Client: What chemical problem does this site on the Streptomyces peptidase inhibitor, family I36, pose for an antibody Fv?

Consultant: It mixes greasy strand residues with arginines, beside an acidic loop, so a binder must accommodate a nonpolar surface and charges of both signs. Every structure and binding outcome here is a prediction, with no measured affinity behind it.

Client: The target sequence is: MFRKIFVVAAAATLFGLATVPAQAASGPPSGAPCSVGSTSTICFAAYGDHIWVKDTKADGHAAVGLWVYSSDLATGHYCANATGAKGGWKDCNYNMRENVQIRFRSYSRAHADDNEHWVSGTASPLFYANTGG

The starting Fv is: VH: EVQLQQSGAELVRAGSSVKMSCKASGYTFTSYYMNWVKQRPGQGLEWIGYIRPKSGYTKYNEKFKGKTTLTVDKSSSTAYMQLRSLTSEDSAVYFCARGLGHLPFPYNDYWGQGTTLTVSS VL: DISMTQGTSSLSARLGDRVTISCRASQDITNFLNWYQQKPDGTVSLLIYYASDLHSGVPSRFSGSGSGTDYSLTISTLEQEDIATYFCQQAYTDPGTFGGGTKLEIK

Backbone model:
């Protein structure tokens, strides 16, 4: 599947073509719905099925983004950002079903390597979004 | 169809222990948390704790720590609750209730029929 | 622990009435509020989760509303089968605490 091409600008020594370096995305695209919690933020970008997670509190806990299909609440999908409050955004790319509703929120993970357990009181508001088509 | 079938009523002496069961059917047992809830007349409902059948991880209401042990048998899709050092305050109906292990929906969508425990002196 | 208060322990209404049951949390629970129905035979069922989302199979005459600390369950047109005790539960922090219940009777 061909993803949106970043225009890469780099000196192409052999070809005379201007290539633009792939820009690492520094955060979610403008307009993406975001759920903001006390210790983390999660955003959903429907183009390309991206979940973005930022840890916003220096508390020693990774930020975890959790999303589910509204039609399958029993199967959790997790995006963990263990880079700390100064580590910026984690970009998790998924292959979601088209034209369906998802629900998402973030929280601080209570224990390393256990994305299903959260620090009490840290869950962000539950958000809904459609995956597009 | 999701069903939670609890063990029968118990009449036990103060100071003893009891272990009750909750057999799950109609769904993937390891995909859902199992919660336990106490109901005494006049005191409403109290959350006791949960267990994640997948890992055996437990979380207890502090009030019930030391009183209660939650376990599972994955091969029989059965959750167990043991209560120890029984007193008359433990006389209640106890429910198991299926909860989602995933944060956006921390609720109990199916409940067992309840097990009545009577503690005699 | 977050305490949950249902200000009315017992409520009588006529068939066809609009009935509202209230629930107050001791702190902001950001809509992490569930409603359960317990029938006279002891059977417990989930009605509403996340303050306003109807659980599958629940009749549309049930609705939930509120935010922050104040939440309500409404039955738009009371029916005989709605005789039950109704409990709210906060699901914001562990332990998930319940309200004291509101027993609904038809007069």
């Amino acid at each position: 599947m061909f993803r949106k091409i970043f225009v890469v600008a780099a000196a192409a020594t052999l070809f005379g073509l201007a290539t633009v370096p792939a820009q690492a995305a520094s955060g979610p695209p403008s307009g993406a719905p975001c759920s903001v919690g006390s210790t983390s933020t999660i955003c959903f970008a429907a183009y390309g099925d991206h979940i973005w997670v930022k840890d916003t509190k220096a508390d020693g806990h990774a930020a975890v983004g959790l999303w589910v299909y509204s039609s399958d609440l029993a199967t959790g999908h997790y995006c963990a950002n263990a880079t700390g409050a100064k580590g910026g955004w984690k970009d998790c790319n998924y292959n979601m079903r088209e034209n369906v509703q998802i629900r998402f929120r973030s929280y601080s993970r209570a224990h390393a390597d256990d994305n299903e357990h959260w620090v009490s009181g840290t869950a962000s508001p539950l958000f809904y979004a459609n995956t597009g088509g | 169809e999701v069903q939670l079938q609890q063990s029968g009523a118990e009449l036990v002496r103060a100071g003893s222990s009891v272990k009750m069961s909750c057999k799950a059917s109609g769904y993937t047992f390891t995909s859902y948390y199992m919660n336990w809830v106490k109901q005494r007349p006049g005191q409403g409902l109290e959350w006791i704790g949960y267990i994640r059948p997948k890992s055996g991880y437990t979380k207890y209401n502090e009030k019930f720590k030391g009183k209660t042990t939650l376990t599972v048998d994955k091969s029989s899709s059965t959750a167990y609750m043991q209560l120890r050092s029984l007193t008359s305050e433990d006389s209640a109906v106890y429910f198991c209730a299926r909860g989602l292990g995933h944060l956006p929906f921390p609720y109990n969508d199916y409940w067992g029929q309840g097990t009545t425990l009577t503690v005699s002196s | 622990d977050i305490s949950m208060t249902q200000g009315t322990s017992s409520l009588s209404a006529r068939l066809g009435d609009r009935v509202t049951i209230s629930c107050r949390a001791s702190q902001d629970i950001t809509n992490f509020l569930n409603w359960y129905q317990q029938k006279p035979d002891g059977t417990v069922s989930l009605l509403i989760y996340y303050a306003s989302d109807l659980h599958s199979g629940v009749p549309s005459r049930f609705s939930g509303s509120g935010s922050g600390t104040d939440y309500s369950l409404t039955i738009s047109t009371l029916e005989q089968e709605d005789i039950a005790t109704y409990f709210c539960q906060q699901a914001y922090t562990d332990p998930g605490t319940f309200g004291g219940g509101t027993k609904l009777e038809i007069k």

Consultant: Numbering is sequential along each chain. Binder residues carry HC or LC, for heavy or light chain; the rest are the target's. The parent is the best design so far.

Client: How do you rate HC Tyr57Ser, in CDR-H2?

Consultant: Beneficial, by prediction, so it becomes the parent. Tyrosine lies against His117, while serine makes no lasting contact, and HC Tyr33 loses its hydrogen bond to the Glu116 backbone. These losses don't explain the gain.

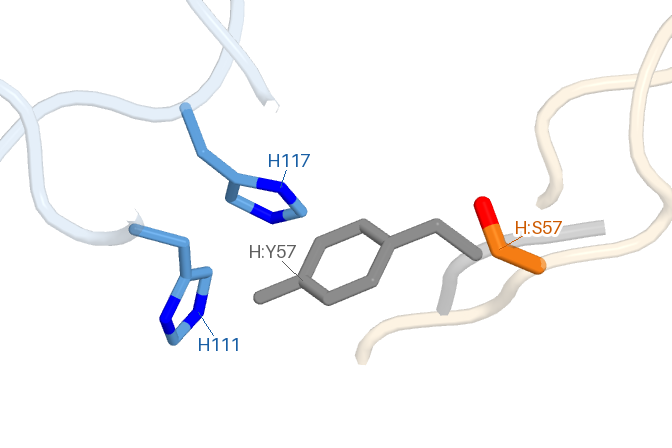
HC Tyr57Ser near His111 and His117, with the old side chain gray, the new orange and target residues blue. These views use one predicted model apiece and draw its polar contacts as dashes; only those that persist from model to model count as bonds in the text.

Client: What happens with HC Tyr33Phe, HC Leu100Gly and LC Tyr92Val?

Consultant: Predicted affinity falls. In CDR-L3, LC Tyr92 hydrogen-bonds to the Gly121 backbone, which valine only grazes. Glycine gives up HC Leu100's packing on Leu73 and Ala74, and HC 33 loses a faint touch on Glu116. Any could contribute.

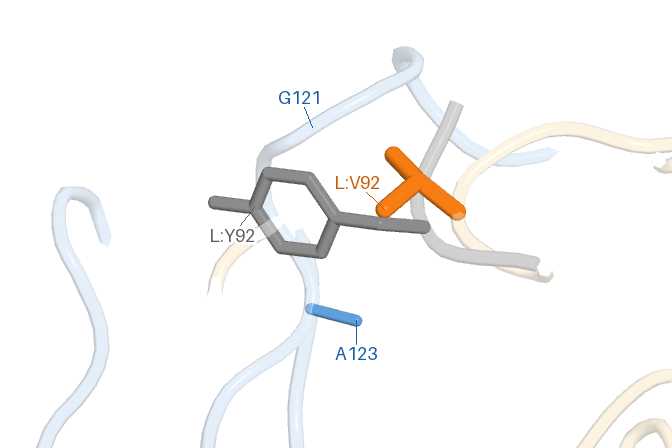
LC Tyr92Val beside Gly121 and Ala123.

Client: Does HC Tyr32Asp with HC Leu103Phe and LC Tyr50Ser outperform the parent?

Consultant: No, it is predicted to underperform. In CDR-H3, phenylalanine trades Glu116 for Leu66, Arg105 and Trp118. But HC 32 leaves Ala74, and LC 50 loses its packing and backbone hydrogen bond at Leu126. Removing those tyrosines may outweigh the new contacts.

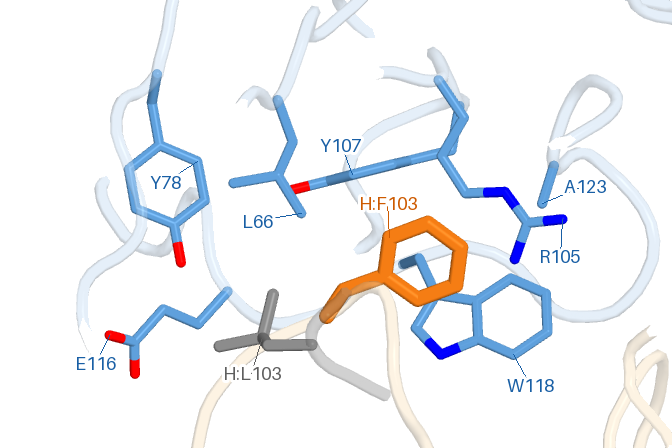
HC Leu103Phe among Leu66, Arg105, Glu116 and Trp118.

Client: Describe the effect of HC Tyr50Ser, HC Arg52Gln and LC Phe32Glu.

Consultant: Computed affinity drops. In CDR-L1, glutamate replaces packing on Arg105 and Ala123 with a salt bridge to Arg105. However, neutral glutamine forfeits HC Arg52's salt bridges to Asp114 and Glu116 and its hydrogen bond to His117, plausibly the greater cost. HC Tyr50 only brushes His117, and serine loses that.

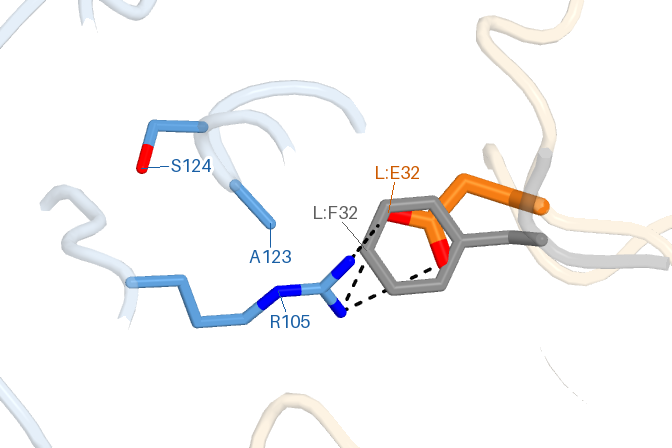
LC Phe32Glu beside Arg105 and Ala123.

Client: Your rating for HC Pro104Arg with LC Asp53His?

Consultant: Very harmful, most likely, with no reliable pose predicted. HC Pro104 rests on Val68 and Leu73, an awkward place for a charge. In CDR-L2, histidine removes the carboxylate that pairs with Arg103 and hydrogen-bonds to Tyr128. Either could be responsible.

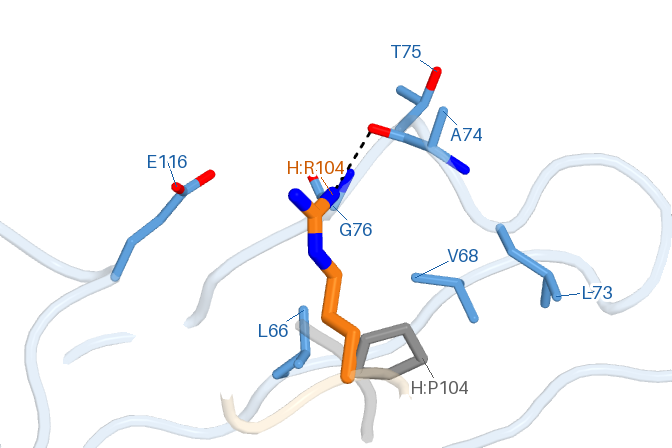
HC Pro104Arg near Leu66, Val68 and Leu73.

Client: What do HC Ser57Arg and HC Pro104Leu do to affinity?

Consultant: It is predicted to rise, and both carry forward. Arginine turns an idle position into salt bridges with Asp113 and Asp114. Leucine keeps the backbone hydrogen bond to Arg105 and spreads over Leu66, Val68, Arg103, Phe104, Arg105 and Leu126. HC Leu103 also gains a backbone bond to Arg105. Both mutations suit their surroundings, though their shares are unknown.

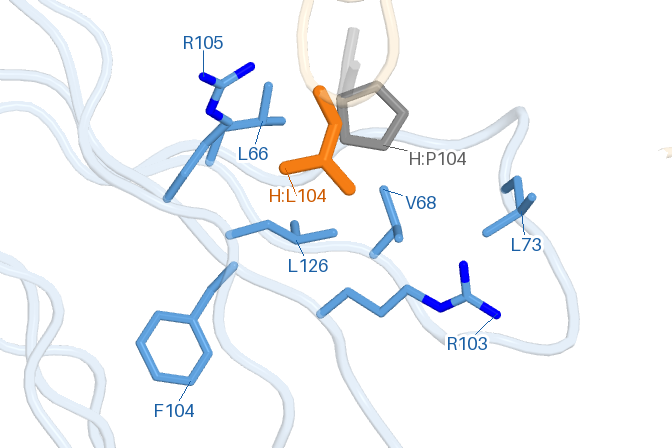
HC Pro104Leu among Leu66, Val68, Phe104 and Leu126.

Client: Does HC Gly101Leu with LC Tyr50Pro beat that parent?

Consultant: No, modelled binding is far weaker. Leucine presses on the charged Glu116, which glycine only skims, and proline abandons LC Tyr50's packing on Leu126. HC Leu104 shifts from Val68 and Phe104 toward Tyr107 and Trp118, suggesting a displaced CDR-H3.

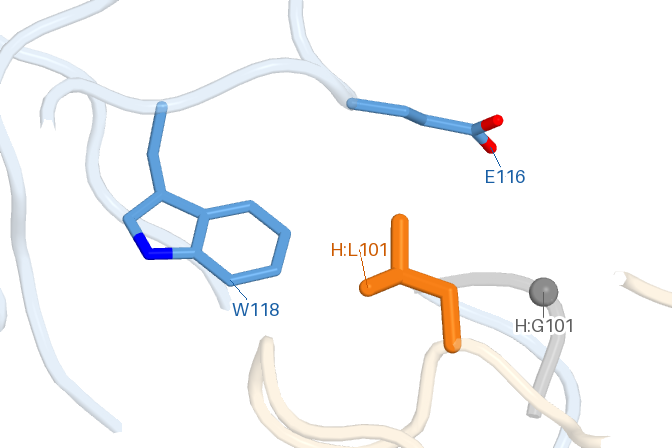
HC Gly101Leu beside Glu116 and Trp118.

Client: What change follows HC Arg57Tyr, HC Phe105Gln and LC Phe32Gln?

Consultant: Predicted affinity falls. Tyrosine lies against His117 but cannot replace arginine's salt bridges, a likely cost. HC 105 moves from Arg103 and Leu126 to Leu73, while LC 32 swaps packing on Arg105 for a hydrogen bond.

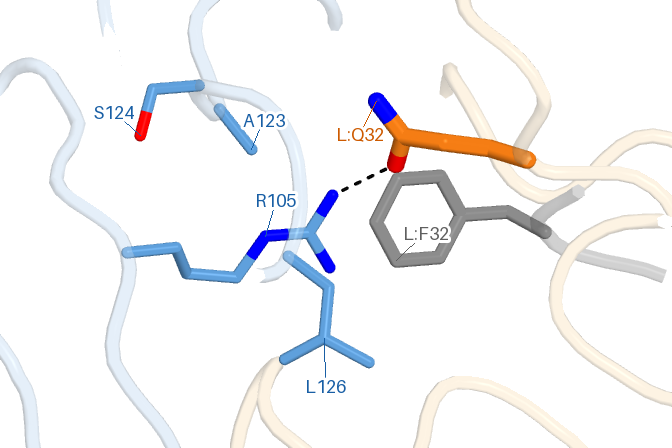
LC Phe32Gln near Arg105 and Leu126.

Client: Rate HC Tyr33Thr, HC Pro106Leu and HC Tyr107Leu.

Consultant: Beneficial in the prediction, and all three join the parent. Threonine drops the hydrogen bond to the Glu116 backbone, but HC Arg52 takes it up, while losing its Asp114 salt bridge. HC Leu106 packs on Trp118 as proline does, and HC 107 loses a slight Leu73 contact. HC Lys59 replaces LC Asp94 in bonding to Ser120. The gain may come from this rearrangement.

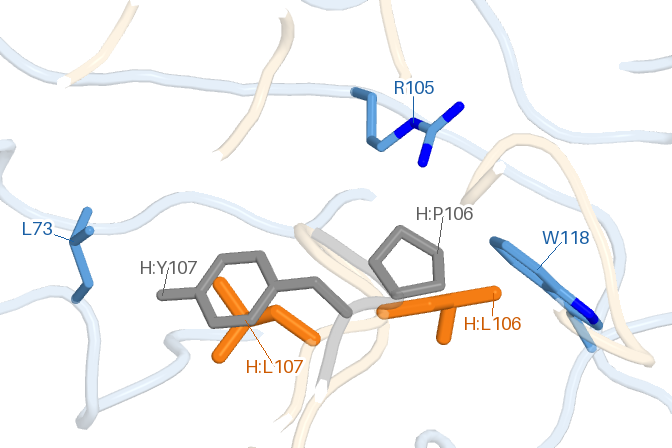
HC Pro106Leu and HC Tyr107Leu near Leu73, Arg105 and Trp118.

Client: What happens when HC Leu100Pro, HC Gly101Thr and HC Phe105Gly enter CDR-H3?

Consultant: Computed affinity rises, making this the parent. Threonine's hydroxyl hydrogen-bonds to Glu116, while proline, like leucine, only grazes Leu73. Glycine surrenders packing on Leu73, Arg103 and Leu126, yet LC Tyr50 now reaches Leu73 and LC Thr30 bonds to the Leu126 backbone. Removing the ring may let the light chain settle closer.

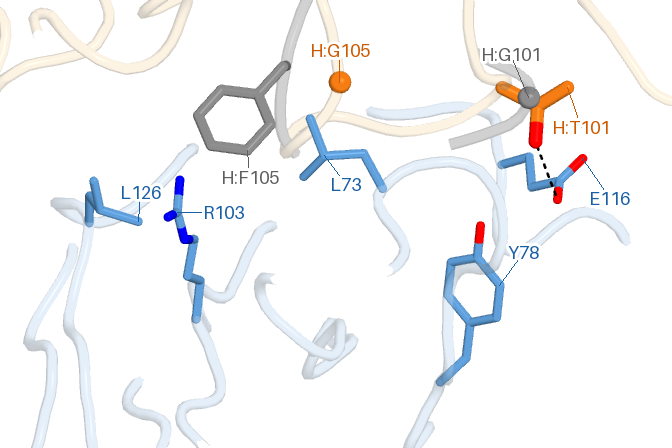
HC Phe105Gly and HC Gly101Thr with Leu73, Arg103, Glu116 and Leu126.

Client: Does LC Ser52Asn with LC His55Gln outperform it?

Consultant: No, predicted binding is on par, so the parent stays. Neither CDR-L2 position holds a contact before or after.

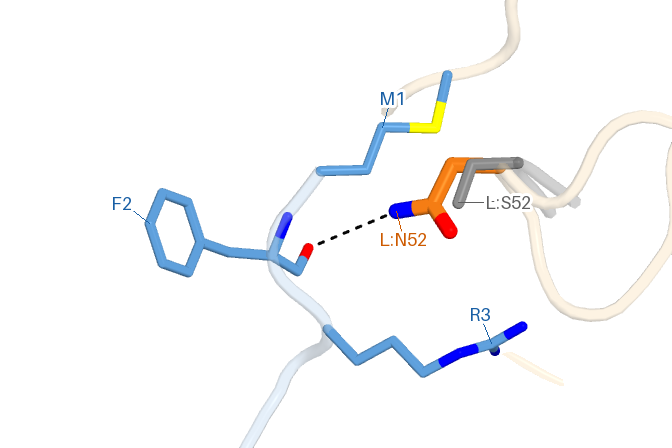
LC Ser52Asn with the target's Met1, Phe2 and Arg3.

Client: Describe the result of HC Arg52Asp and HC Lys59Thr.

Consultant: Predicted affinity falls steeply, and no dependable pose emerges. HC Arg52 grips Glu116 by both side chain and backbone; aspartate would probably repel it. Shortening HC Lys59 also puts its Ser120 hydrogen bond at risk.

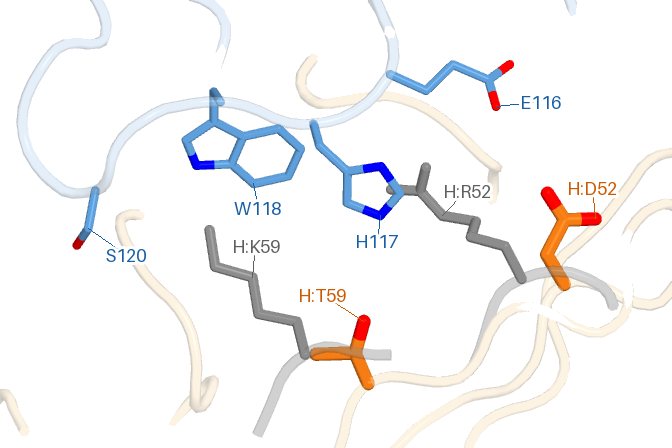
HC Arg52Asp and HC Lys59Thr near Glu116 and Ser120.

Client: How would you rate LC Asn31Gln, LC Tyr49Phe and LC Asp94Glu?

Consultant: Harmful, the prediction says, conservative though they are. Framework position LC 49 still packs on Leu73, and LC 31 loses only a faint Tyr128 contact. Glutamate touches Trp118 without aspartate's hydrogen bond, so length may matter there. HC Arg57 and HC Lys59 also lose contacts.

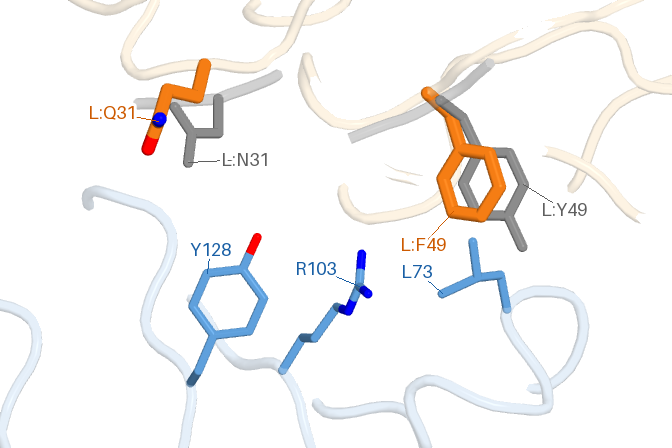
LC Tyr49Phe and LC Asn31Gln near Leu73, Arg103 and Tyr128.

Client: What becomes of affinity with HC Arg57Ile, LC Tyr92Trp and LC Asp94Leu?

Consultant: It is predicted to fall sharply. Isoleucine loses the Asp114 salt bridge and packing on His111 and His117. Tryptophan loses LC Tyr92's Pro125 contact and backbone hydrogen bond to Arg105, and leucine cannot hydrogen-bond to Trp118. Greasier side chains seem poor replacements here.

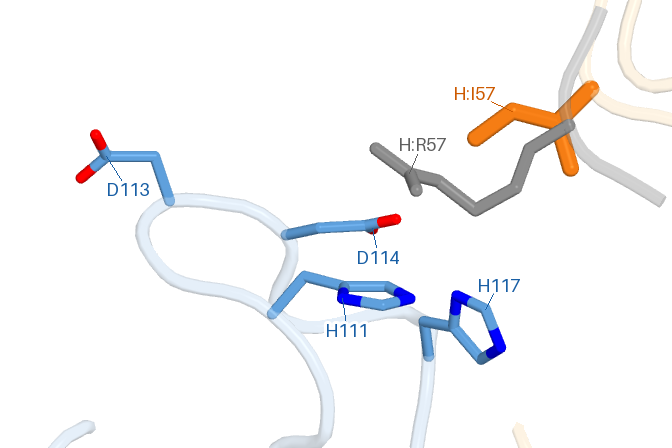
HC Arg57Ile near His111, Asp113, Asp114 and His117.

Client: Is LC His55Gln alone better than the parent?

Consultant: No, computed binding is about equal. Neither side chain engages the target, and the parent stands.

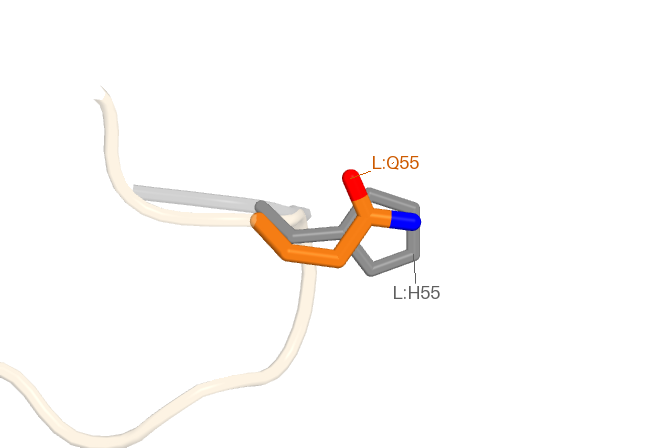
LC His55Gln, with no target residue close enough to draw.

Client: Describe the change from LC Tyr49Thr and LC Tyr92Lys.

Consultant: Predicted affinity drops a long way. Threonine scarcely reaches Leu73, where tyrosine packs. Lysine loses both Pro125 and Arg105, perhaps repelled by the arginine. HC Arg57 and HC Lys59 lose contacts too, suggesting a wider shift.

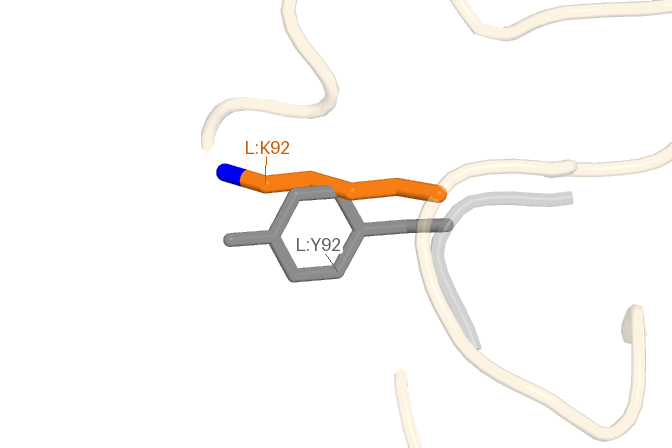
LC Tyr92Lys, with the old binder laid onto the new pose and no target residue close enough to draw.

Client: Rate LC His55Gln together with LC Pro95Ser.

Consultant: Neutral, by prediction, so neither is kept. Both sit clear of the target before and after. HC Arg52 and HC Arg57 lose some packing, without evident cost.

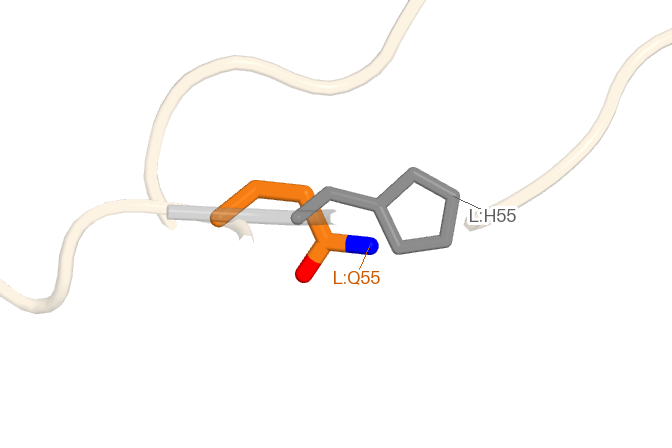
LC His55Gln in this variant, with no target residue within drawing range.

Client: Which design is best overall?

Consultant: The parent carrying HC Tyr33Thr, Tyr57Arg, Leu100Pro, Gly101Thr, Pro104Leu, Phe105Gly, Pro106Leu and Tyr107Leu, with its light chain unchanged. It is predicted to bind far better than the start, with a confidently modelled interface.

Its sequence is: VH: EVQLQQSGAELVRAGSSVKMSCKASGYTFTSYTMNWVKQRPGQGLEWIGYIRPKSGRTKYNEKFKGKTTLTVDKSSSTAYMQLRSLTSEDSAVYFCARGPTHLLGLLNDYWGQGTTLTVSS VL: DISMTQGTSSLSARLGDRVTISCRASQDITNFLNWYQQKPDGTVSLLIYYASDLHSGVPSRFSGSGSGTDYSLTISTLEQEDIATYFCQQAYTDPGTFGGGTKLEIK

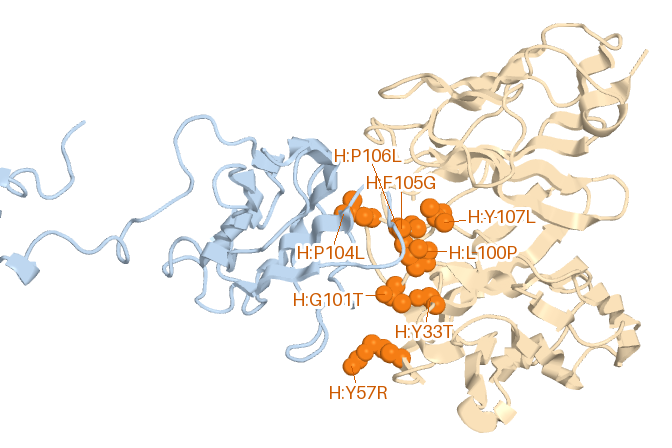
The final complex, target pale blue and binder pale orange, with side chains that differ from the start as orange spheres.

Client: What does this target want from a binder?

Consultant: The predictions favor a nonpolar CDR-H3 center: HC Leu104 on the strands around Leu66 and Val68, with HC Leu103 and HC Leu106 on Trp118. At the acidic loop they favor HC Arg52 and HC Arg57 facing Glu116 and Asp114, a small hydrogen-bond donor at HC 101, and HC Lys59 reaching Ser120. On the light chain they favor aromatics at LC 32, 49, 50 and 92 covering Leu73, Arg105, Pro125 and Leu126, with aspartates at LC 53 for Arg103 and LC 94 for Trp118.

They disfavor charge at HC 104, removing positive charge from CDR-H2, and shrinking those light-chain rings, while LC 52, 55 and 95 appear tolerant. Most mutations come in groups, so these single-position preferences remain inferences.